Q: A methionine on one of the target's helices lies against both of the binder's first two helices. The target is a rhodanese-related sulfurtransferase from Salegentibacter, and the binder is a 79-residue minibinder.

Target: MININRLLAGLLLVGSLYSCKEVQAESPGLPNSVEHVSVEEMKLHLQMEDVQLIDIRSREDYTDAHIVNAENIVFDEEFRTNLKTLDKFRPVLLYCTDGSKSKKALKILKRMGFQNVQELNEGFEEWVAKDGQVKKY

Starting binder: MSPEQEELEGLYIAAANGFHQIGIYIMAKFGDKERFEAAKRAYQALVKGRKEGIYLRETYEEALAVLRELVAFVAEKEQ

Folding the sequences together gives this model.
């Protein structure tokens, strides 16, 4: 039987979880891939409900088409300020066009104390390519 | 915020985010719909309780015990 304490180090206890954000990303037995999700994994996240889905692309790209129920928080100079409207305790799912900016944004949210952040690894382009549902202007 | 409230918030965060993350991992890696649905129900119940202002240590500790069993299951399957 696997030692539960080792696996739960990233999930357990107020003090250690607050003190070691990297522990959650490096929890024993769970790979870092939990933070970088495929289109299929993103669809599962949306089935969990009660998630904060954030499109970090430009307002123009968002208005043209975006994942259903996504809110727009542009990855610009006001990004950190605009993130303050989010609940740090609820899951945040990020996406951009191709995944490059969302990986940078993920690091920012983690430093700000967001407790559960994932990013769509290949971005909106792959979501559309795999027939993900979108809302169009 | 009191020290007890801070501890309860931490227990909530660990339990709710744990079920969210492990549930998706279990479904993605193993296709285990039953455990995914169980983790989803646990997650949603915790979220609902927090929204209603219900902060019960016993509830969170029970949730964490269940979560530890799911984590152990994953670790065992990957060996």
């Amino acid at each position: 039987m696997i030692n539960i304490n080792r696996l739960l180090a990233g999930l357990l206890l107020v003090g250690s979880l607050y003190s070691c954000k990297e522990v959650q990303a490096e929890s024993p037995g769970l790979p870092n891939s939990v933070e970088h999700v495929s289109v299929e994994e993103m669809k599962l996240h949306l089935q969990m409900e009660d998630v904060q889905l954030i499109d970090i692309r430009s307002r123009e790209d968002y208005t043209d088409a975006h994942i259903v129920n996504a809110e727009n928080i542009v990855f610009d100079e006001e990004f950190r300020t605009n993130l303050k409207t989010l609940d740090k305790f609820r899951p945040v799912l990020l996406y951009c066009t191709d995944g490059s900016k969302s990986k940078k944004a993920l690091k920012i949210l983690k430093r700000m104390g967001f407790q559960n952040v994932q990013e769509l690894n290949e971005g909106f382009e792959e979501w559309v390519a795999k027939d993900g549902q979108v809302k169009k202007y | 915020m009191s020290p007890e409230q801070e501890e309860l918030e931490g227990l909530y965060i660990a339990a709710a985010n744990g079920f969210h993350q492990i549930g998706i991992y279990i479904m993605a890696k193993f296709g285990d719909k039953e455990r995914f649905e169980a983790a989803k129900r646990a997650y949603q119940a915790l979220v609902k309780g927090r929204k209603e202002g219900i902060y019960l240590r016993e509830t969170y500790e029970e949730a964490l015990a269940v979560l530890r069993e799911l984590v152990a299951f994953v670790a065992e399957k990957e060996q």

How do they meet?

A: Every structure and binding effect here is computed, not measured. That methionine, target Met48, touches binder His20 and Ile24 on helix 1, and Phe36, Lys40 and Tyr43 on helix 2. Helix 3 meets leucines near the target's N-terminus.

Q: In the binder, is phenylalanine in place of Glu9, with methionine in place of Ala72, an improvement or a regression?

A: Neither; it is predicted to perform on par. Phe9 rests on target Phe89 as glutamate does, and position 72 makes no lasting contact. The binder shifts, and its His20 loses hydrogen bonds to target His45 and Asn116. Ties aren't carried forward, so the start remains the best design so far.

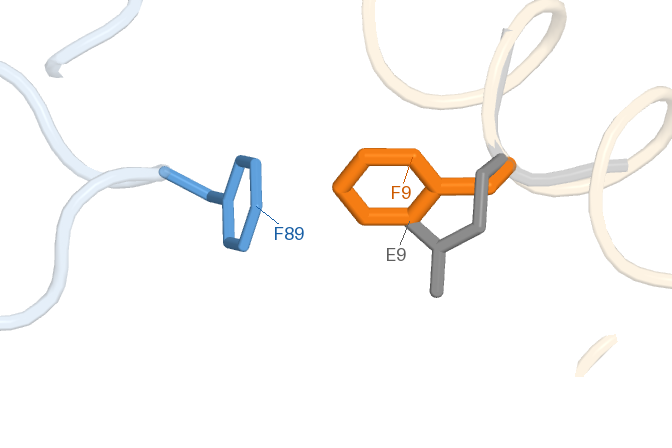
Phenylalanine in place of Glu9 beside target Phe89, with the old side chain gray, the new one orange and the target blue. Dashes in these pictures mark polar contacts in a single prediction; the discussion ignores those that don't recur across predictions.

Q: How's binding affected by leucine in place of Glu76?

A: In the model, it isn't, really. Neither the charged nor the hydrophobic side chain steadily touches the target from this helix 3 position.

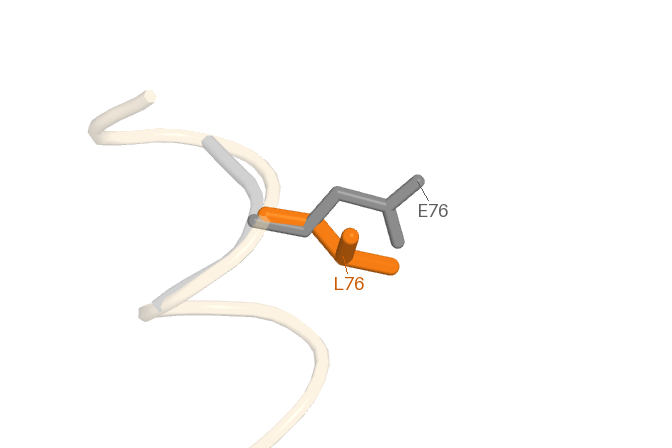
Leucine in place of Glu76, with no target residue close enough to draw.

Q: Would valine in place of Gly10 be a gain or a loss?

A: Neither one is predicted. The helix 1 glycine grazes target Val14 and Leu17, while valine finds no regular partner as the binder shifts.

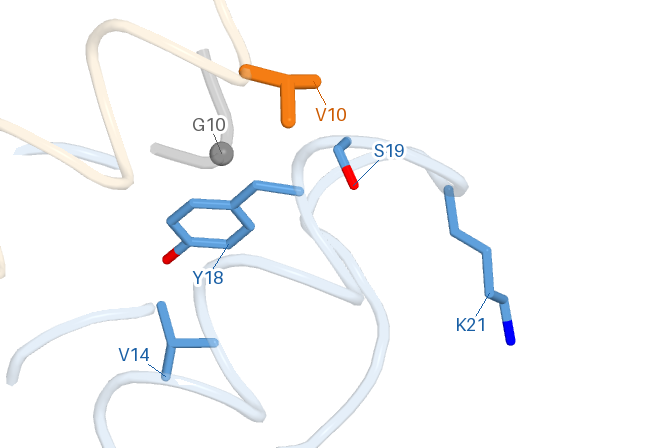
Valine in place of Gly10, with target Val14, Tyr18, Ser19 and Lys21.

Q: What consequence does alanine in place of Glu6, with isoleucine in place of Ala72, have?

A: None; computed binding is about the same. These positions, on helices 1 and 3, lack stable target contacts before and after.

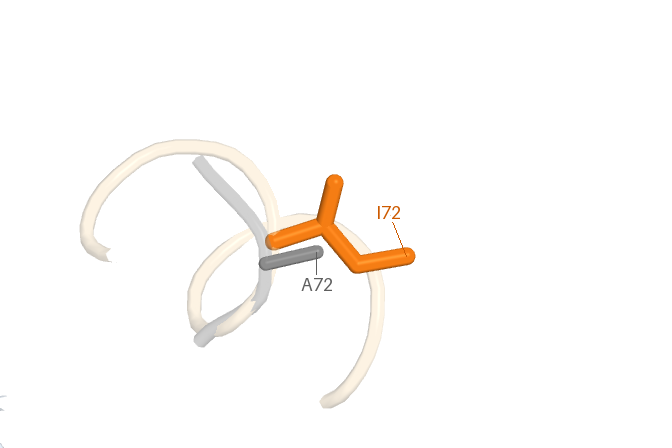
Isoleucine in place of Ala72, with no target residue nearby.

Q: What's the likely effect of leucine in place of Val71?

A: No real change is expected. The helix 3 valine lies against target Leu7 and Leu8. Leucine, also hydrophobic, keeps only the latter contact.

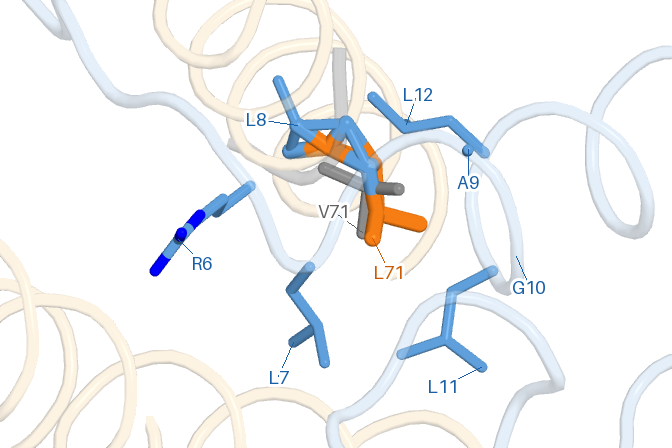
Leucine in place of Val71, with target Arg6 through Leu12.

Q: Is methionine in place of Arg68 an improvement or a regression?

A: Neither; the mutant is predicted to be on par. Unlike arginine, methionine settles against target Leu7 and Leu11, so extra hydrophobic contact from helix 3 seems to count for little.

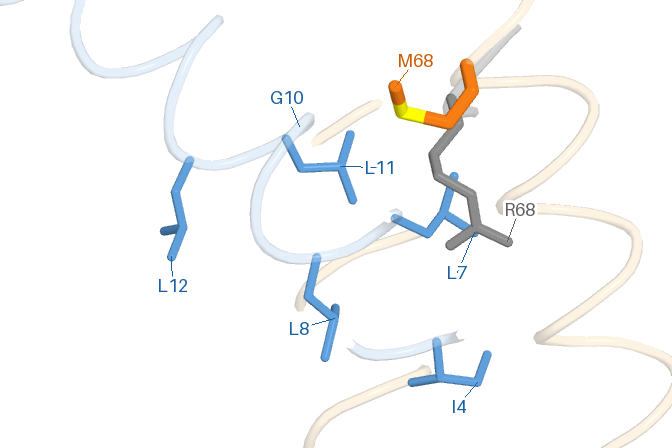
Methionine in place of Arg68, with target Leu7, Leu8 and Leu11.

Q: How's binding affected by valine in place of Lys40, with phenylalanine in place of Leu64?

A: Negatively, in the prediction. On helix 2, valine keeps lysine's contact with target Met48. On helix 3, phenylalanine trades a brush with target Leu11 for packing against target Val14 and Tyr18. The binder moves, and its His20 and Gln21 lose their hydrogen bonds to target Asn116. Either mutation could be responsible, and neither is kept.

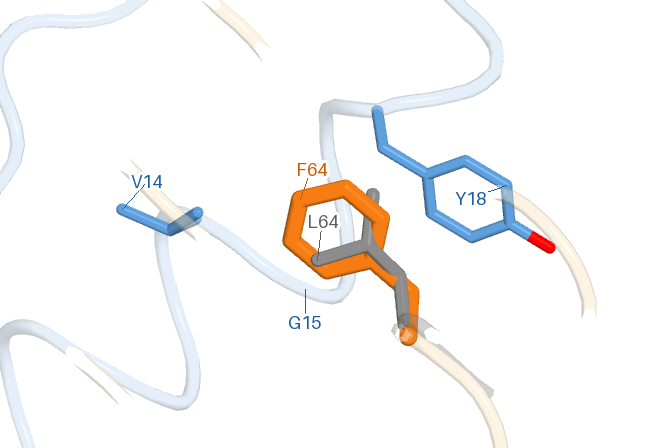
Phenylalanine in place of Leu64, with target Val14, Gly15 and Tyr18.

Q: Would threonine in place of Asn17, with glutamine in place of Phe36, be a gain or a loss?

A: A large predicted loss. Originally, Asn17 on helix 1 touches target Asn116, and Phe36 on helix 2 covers target Leu44 and Met48. Polar glutamine may suit that hydrophobic patch poorly, but the mutant can't be placed reliably, and the two effects can't be separated.

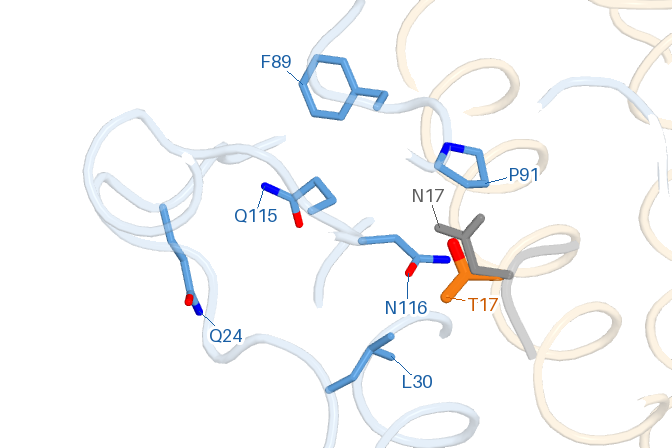
Threonine in place of Asn17, with target Phe89, Pro91 and Asn116.

Q: What consequence does phenylalanine in place of Lys40 have?

A: Predicted binding becomes weaker. Lysine lies along target Met48, while the mutant's arrangement is uncertain. A rigid ring may fit less well than a flexible, charged chain.

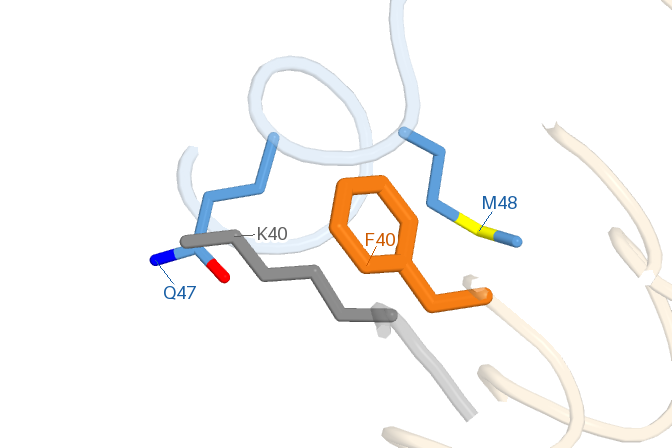
Phenylalanine in place of Lys40, with target Gln47 and Met48.

Q: What's the likely effect of serine in place of Ala72?

A: Likely no real change, by the prediction. Alanine has no steady partner on the target, and the added hydroxyl finds none.

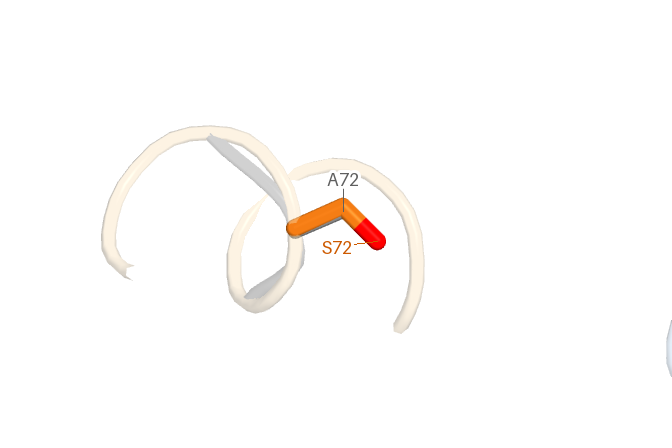
Serine in place of Ala72, with no target residue in range.

Q: Is leucine in place of Arg68 an improvement or a regression?

A: Neither; modelled binding is on par. Like arginine, leucine makes no persistent target contact here.

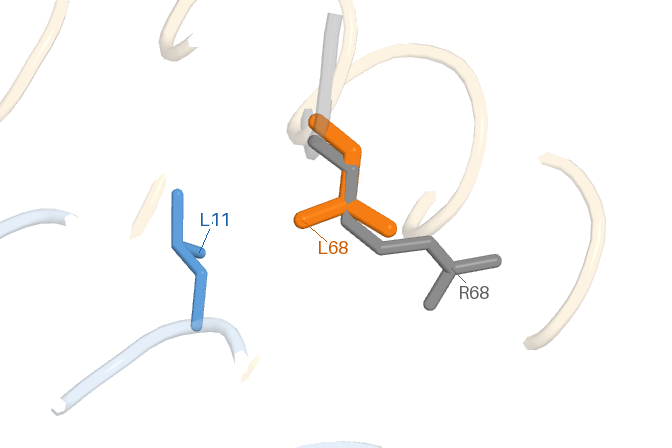
Leucine in place of Arg68, with target Leu11.

Q: How's binding affected by lysine in place of Ala39, with aspartate in place of Glu76?

A: Very negatively, the model predicts. Ala39 on helix 2 just reaches target Met48, while Glu76 has no stable contact. Lysine might crowd the interface, but with two mutations and no dependable structure, that is only an inference.

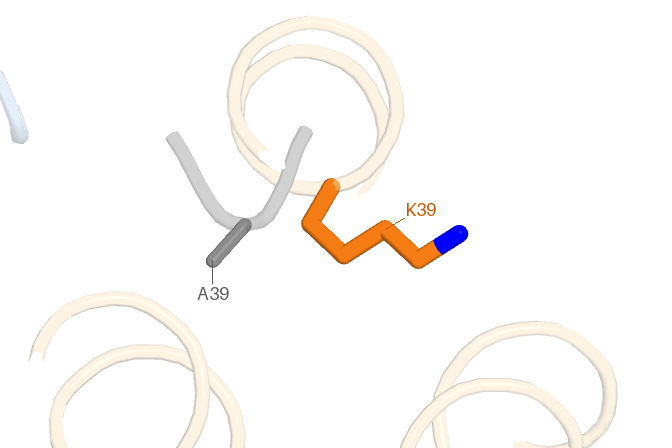
Lysine in place of Ala39, with no target residue near enough to show.

Q: Would glutamine in place of Ala72 be a gain or a loss?

A: Neither one, as computed. The longer polar side chain engages the target no more steadily than alanine.

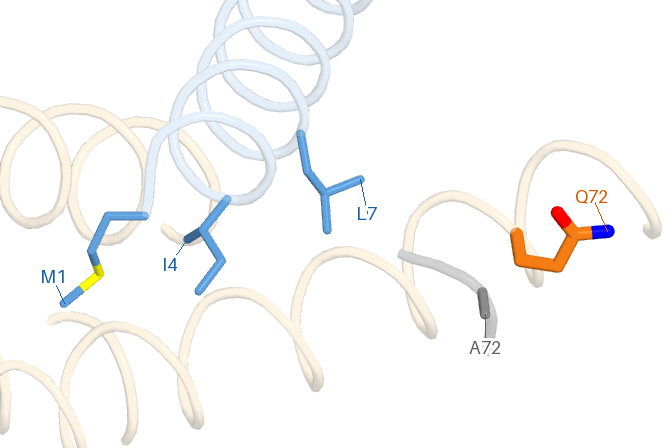
Glutamine in place of Ala72, with target Met1, Ile4 and Leu7.

Q: What consequence does aspartate in place of Glu6 have?

A: None to speak of is predicted. The charge is retained, and neither acid holds a target contact. The start is still the best design so far.

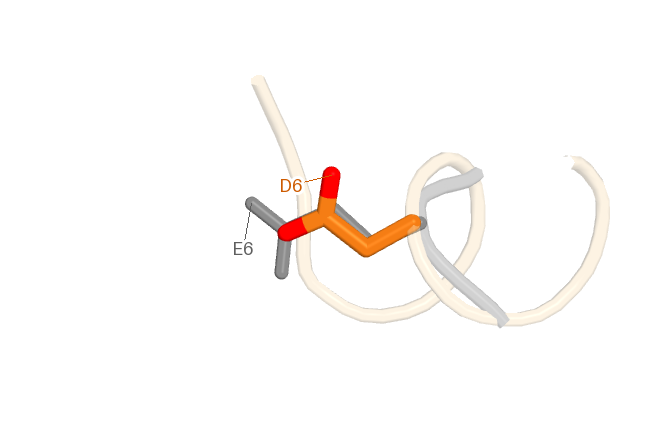
Aspartate in place of Glu6, with no target residue close by.

Q: What's the likely effect of leucine in place of Phe19, with lysine in place of Tyr43?

A: A large gain in predicted binding, making this the best design so far. Position 19, on helix 1, only skims target Met48 either way. Tyr43 rests against target Met48 and Pro91 and hydrogen-bonds to the backbone of target Asp50. Lys43 still touches target Met48, but bonds to the backbone there and at target Glu49. The binder shifts, bringing its Phe36 against target Gln47 and its Lys40 against target Glu49, while its His20 stops packing against target His45. Lysine's flexible, positively charged end plausibly suits these backbone oxygens, though neither mutation can take sole credit.

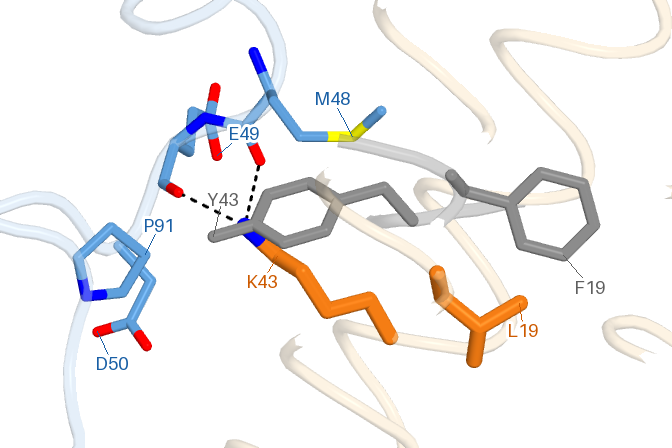
Lysine in place of Tyr43 and leucine in place of Phe19, with target Met48, Glu49, Asp50 and Pro91.

Q: On that design, is lysine in place of Arg50, with tryptophan in place of Val71, an improvement or a regression?

A: Neither; predicted binding is on par. On helix 2, lysine preserves the salt bridge to target Asp87 but loses contact with target Phe89, suggesting that the charge may suffice. Valine here touches target Leu11 and Leu12, whereas the larger tryptophan spans target Leu8, Leu11 and Pro28. Neither mutation is kept.

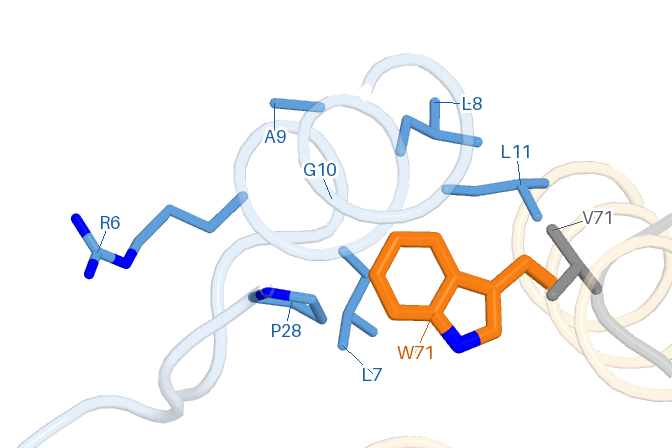
Tryptophan in place of Val71, with target Leu8, Leu11 and Pro28.

Q: How's binding affected by asparagine in place of Gln21, with arginine in place of Lys51?

A: Hardly at all, in the model. The shorter amide on helix 1 keeps the hydrogen bond to target Asn116 and also touches target Leu30. On helix 2, lysine's faint contact with target Asp50 gives way to none that lasts. The best design so far stands.

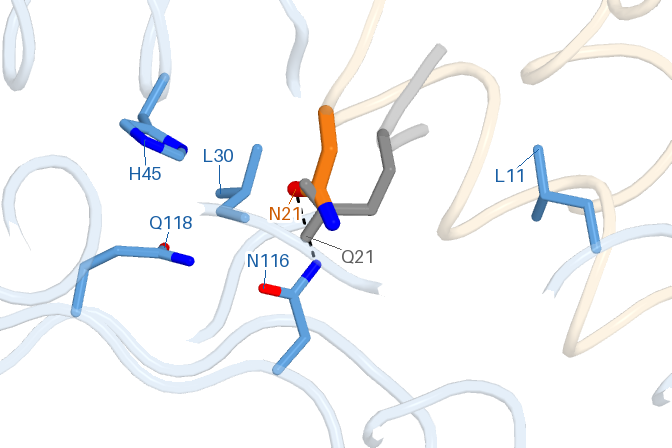
Asparagine in place of Gln21, with target Leu30, His45 and Asn116.

Q: Would valine in place of Ile24 be a gain or a loss?

A: A predicted gain, and it is kept. Isoleucine touches target Leu44, His45 and Met48; valine, one carbon smaller, retains the first two. Binder His20 packs against target His45 again, while binder Lys43 stops packing against target Met48. The smaller side chain may let helix 1 seat more comfortably.

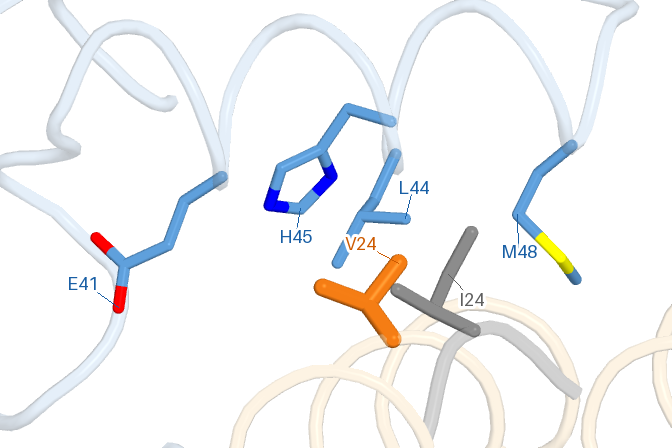
Valine in place of Ile24, with target Glu41, Leu44, His45 and Met48.

Q: Which design is best overall?

A: The one carrying Leu19, Val24 and Lys43. It is predicted to bind far better than the start, with a confidently modelled interface.

Its sequence: MSPEQEELEGLYIAAANGLHQIGVYIMAKFGDKERFEAAKRAKQALVKGRKEGIYLRETYEEALAVLRELVAFVAEKEQ

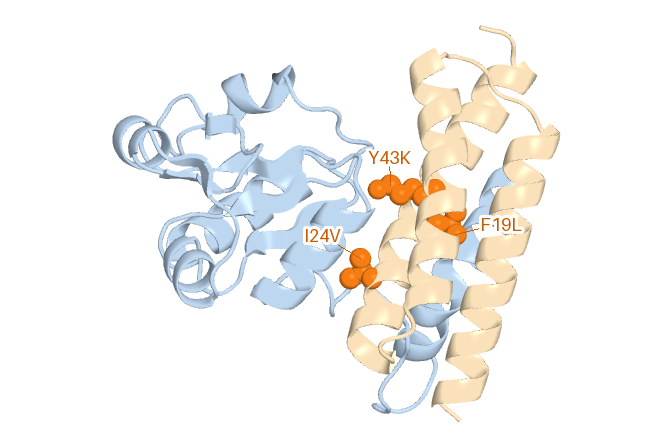
The whole final complex, with the target pale blue, the binder pale orange and side chains that differ from the start as orange spheres.

Q: What does this target want from a binder?

A: The predictions favor hydrophobic cover for target Leu44 and Met48, supplied by a compact Val24 together with Met27 and Phe36. Also on helix 1, binder His20 hydrogen-bonds to target His45, Ile13 rests on target Phe89, and the amides at binder positions 17 and 21 bond to the target's Phe89 backbone and Asn116, respectively.

On helix 2, they favor long polar side chains. Binder Lys43, seen only alongside Leu19, reaches the backbone of target Met48 and Glu49. Binder Lys40 and Gln44 engage target Glu49, and a positive charge at binder position 50 pairs with target Asp87.

Extra hydrophobic bulk on helix 3 brings no predicted benefit. The predictions argue against phenylalanine at binder position 40, and against three pairs whose members can't be judged separately: Val40 with Phe64, Thr17 with Gln36, and Lys39 with Asp76.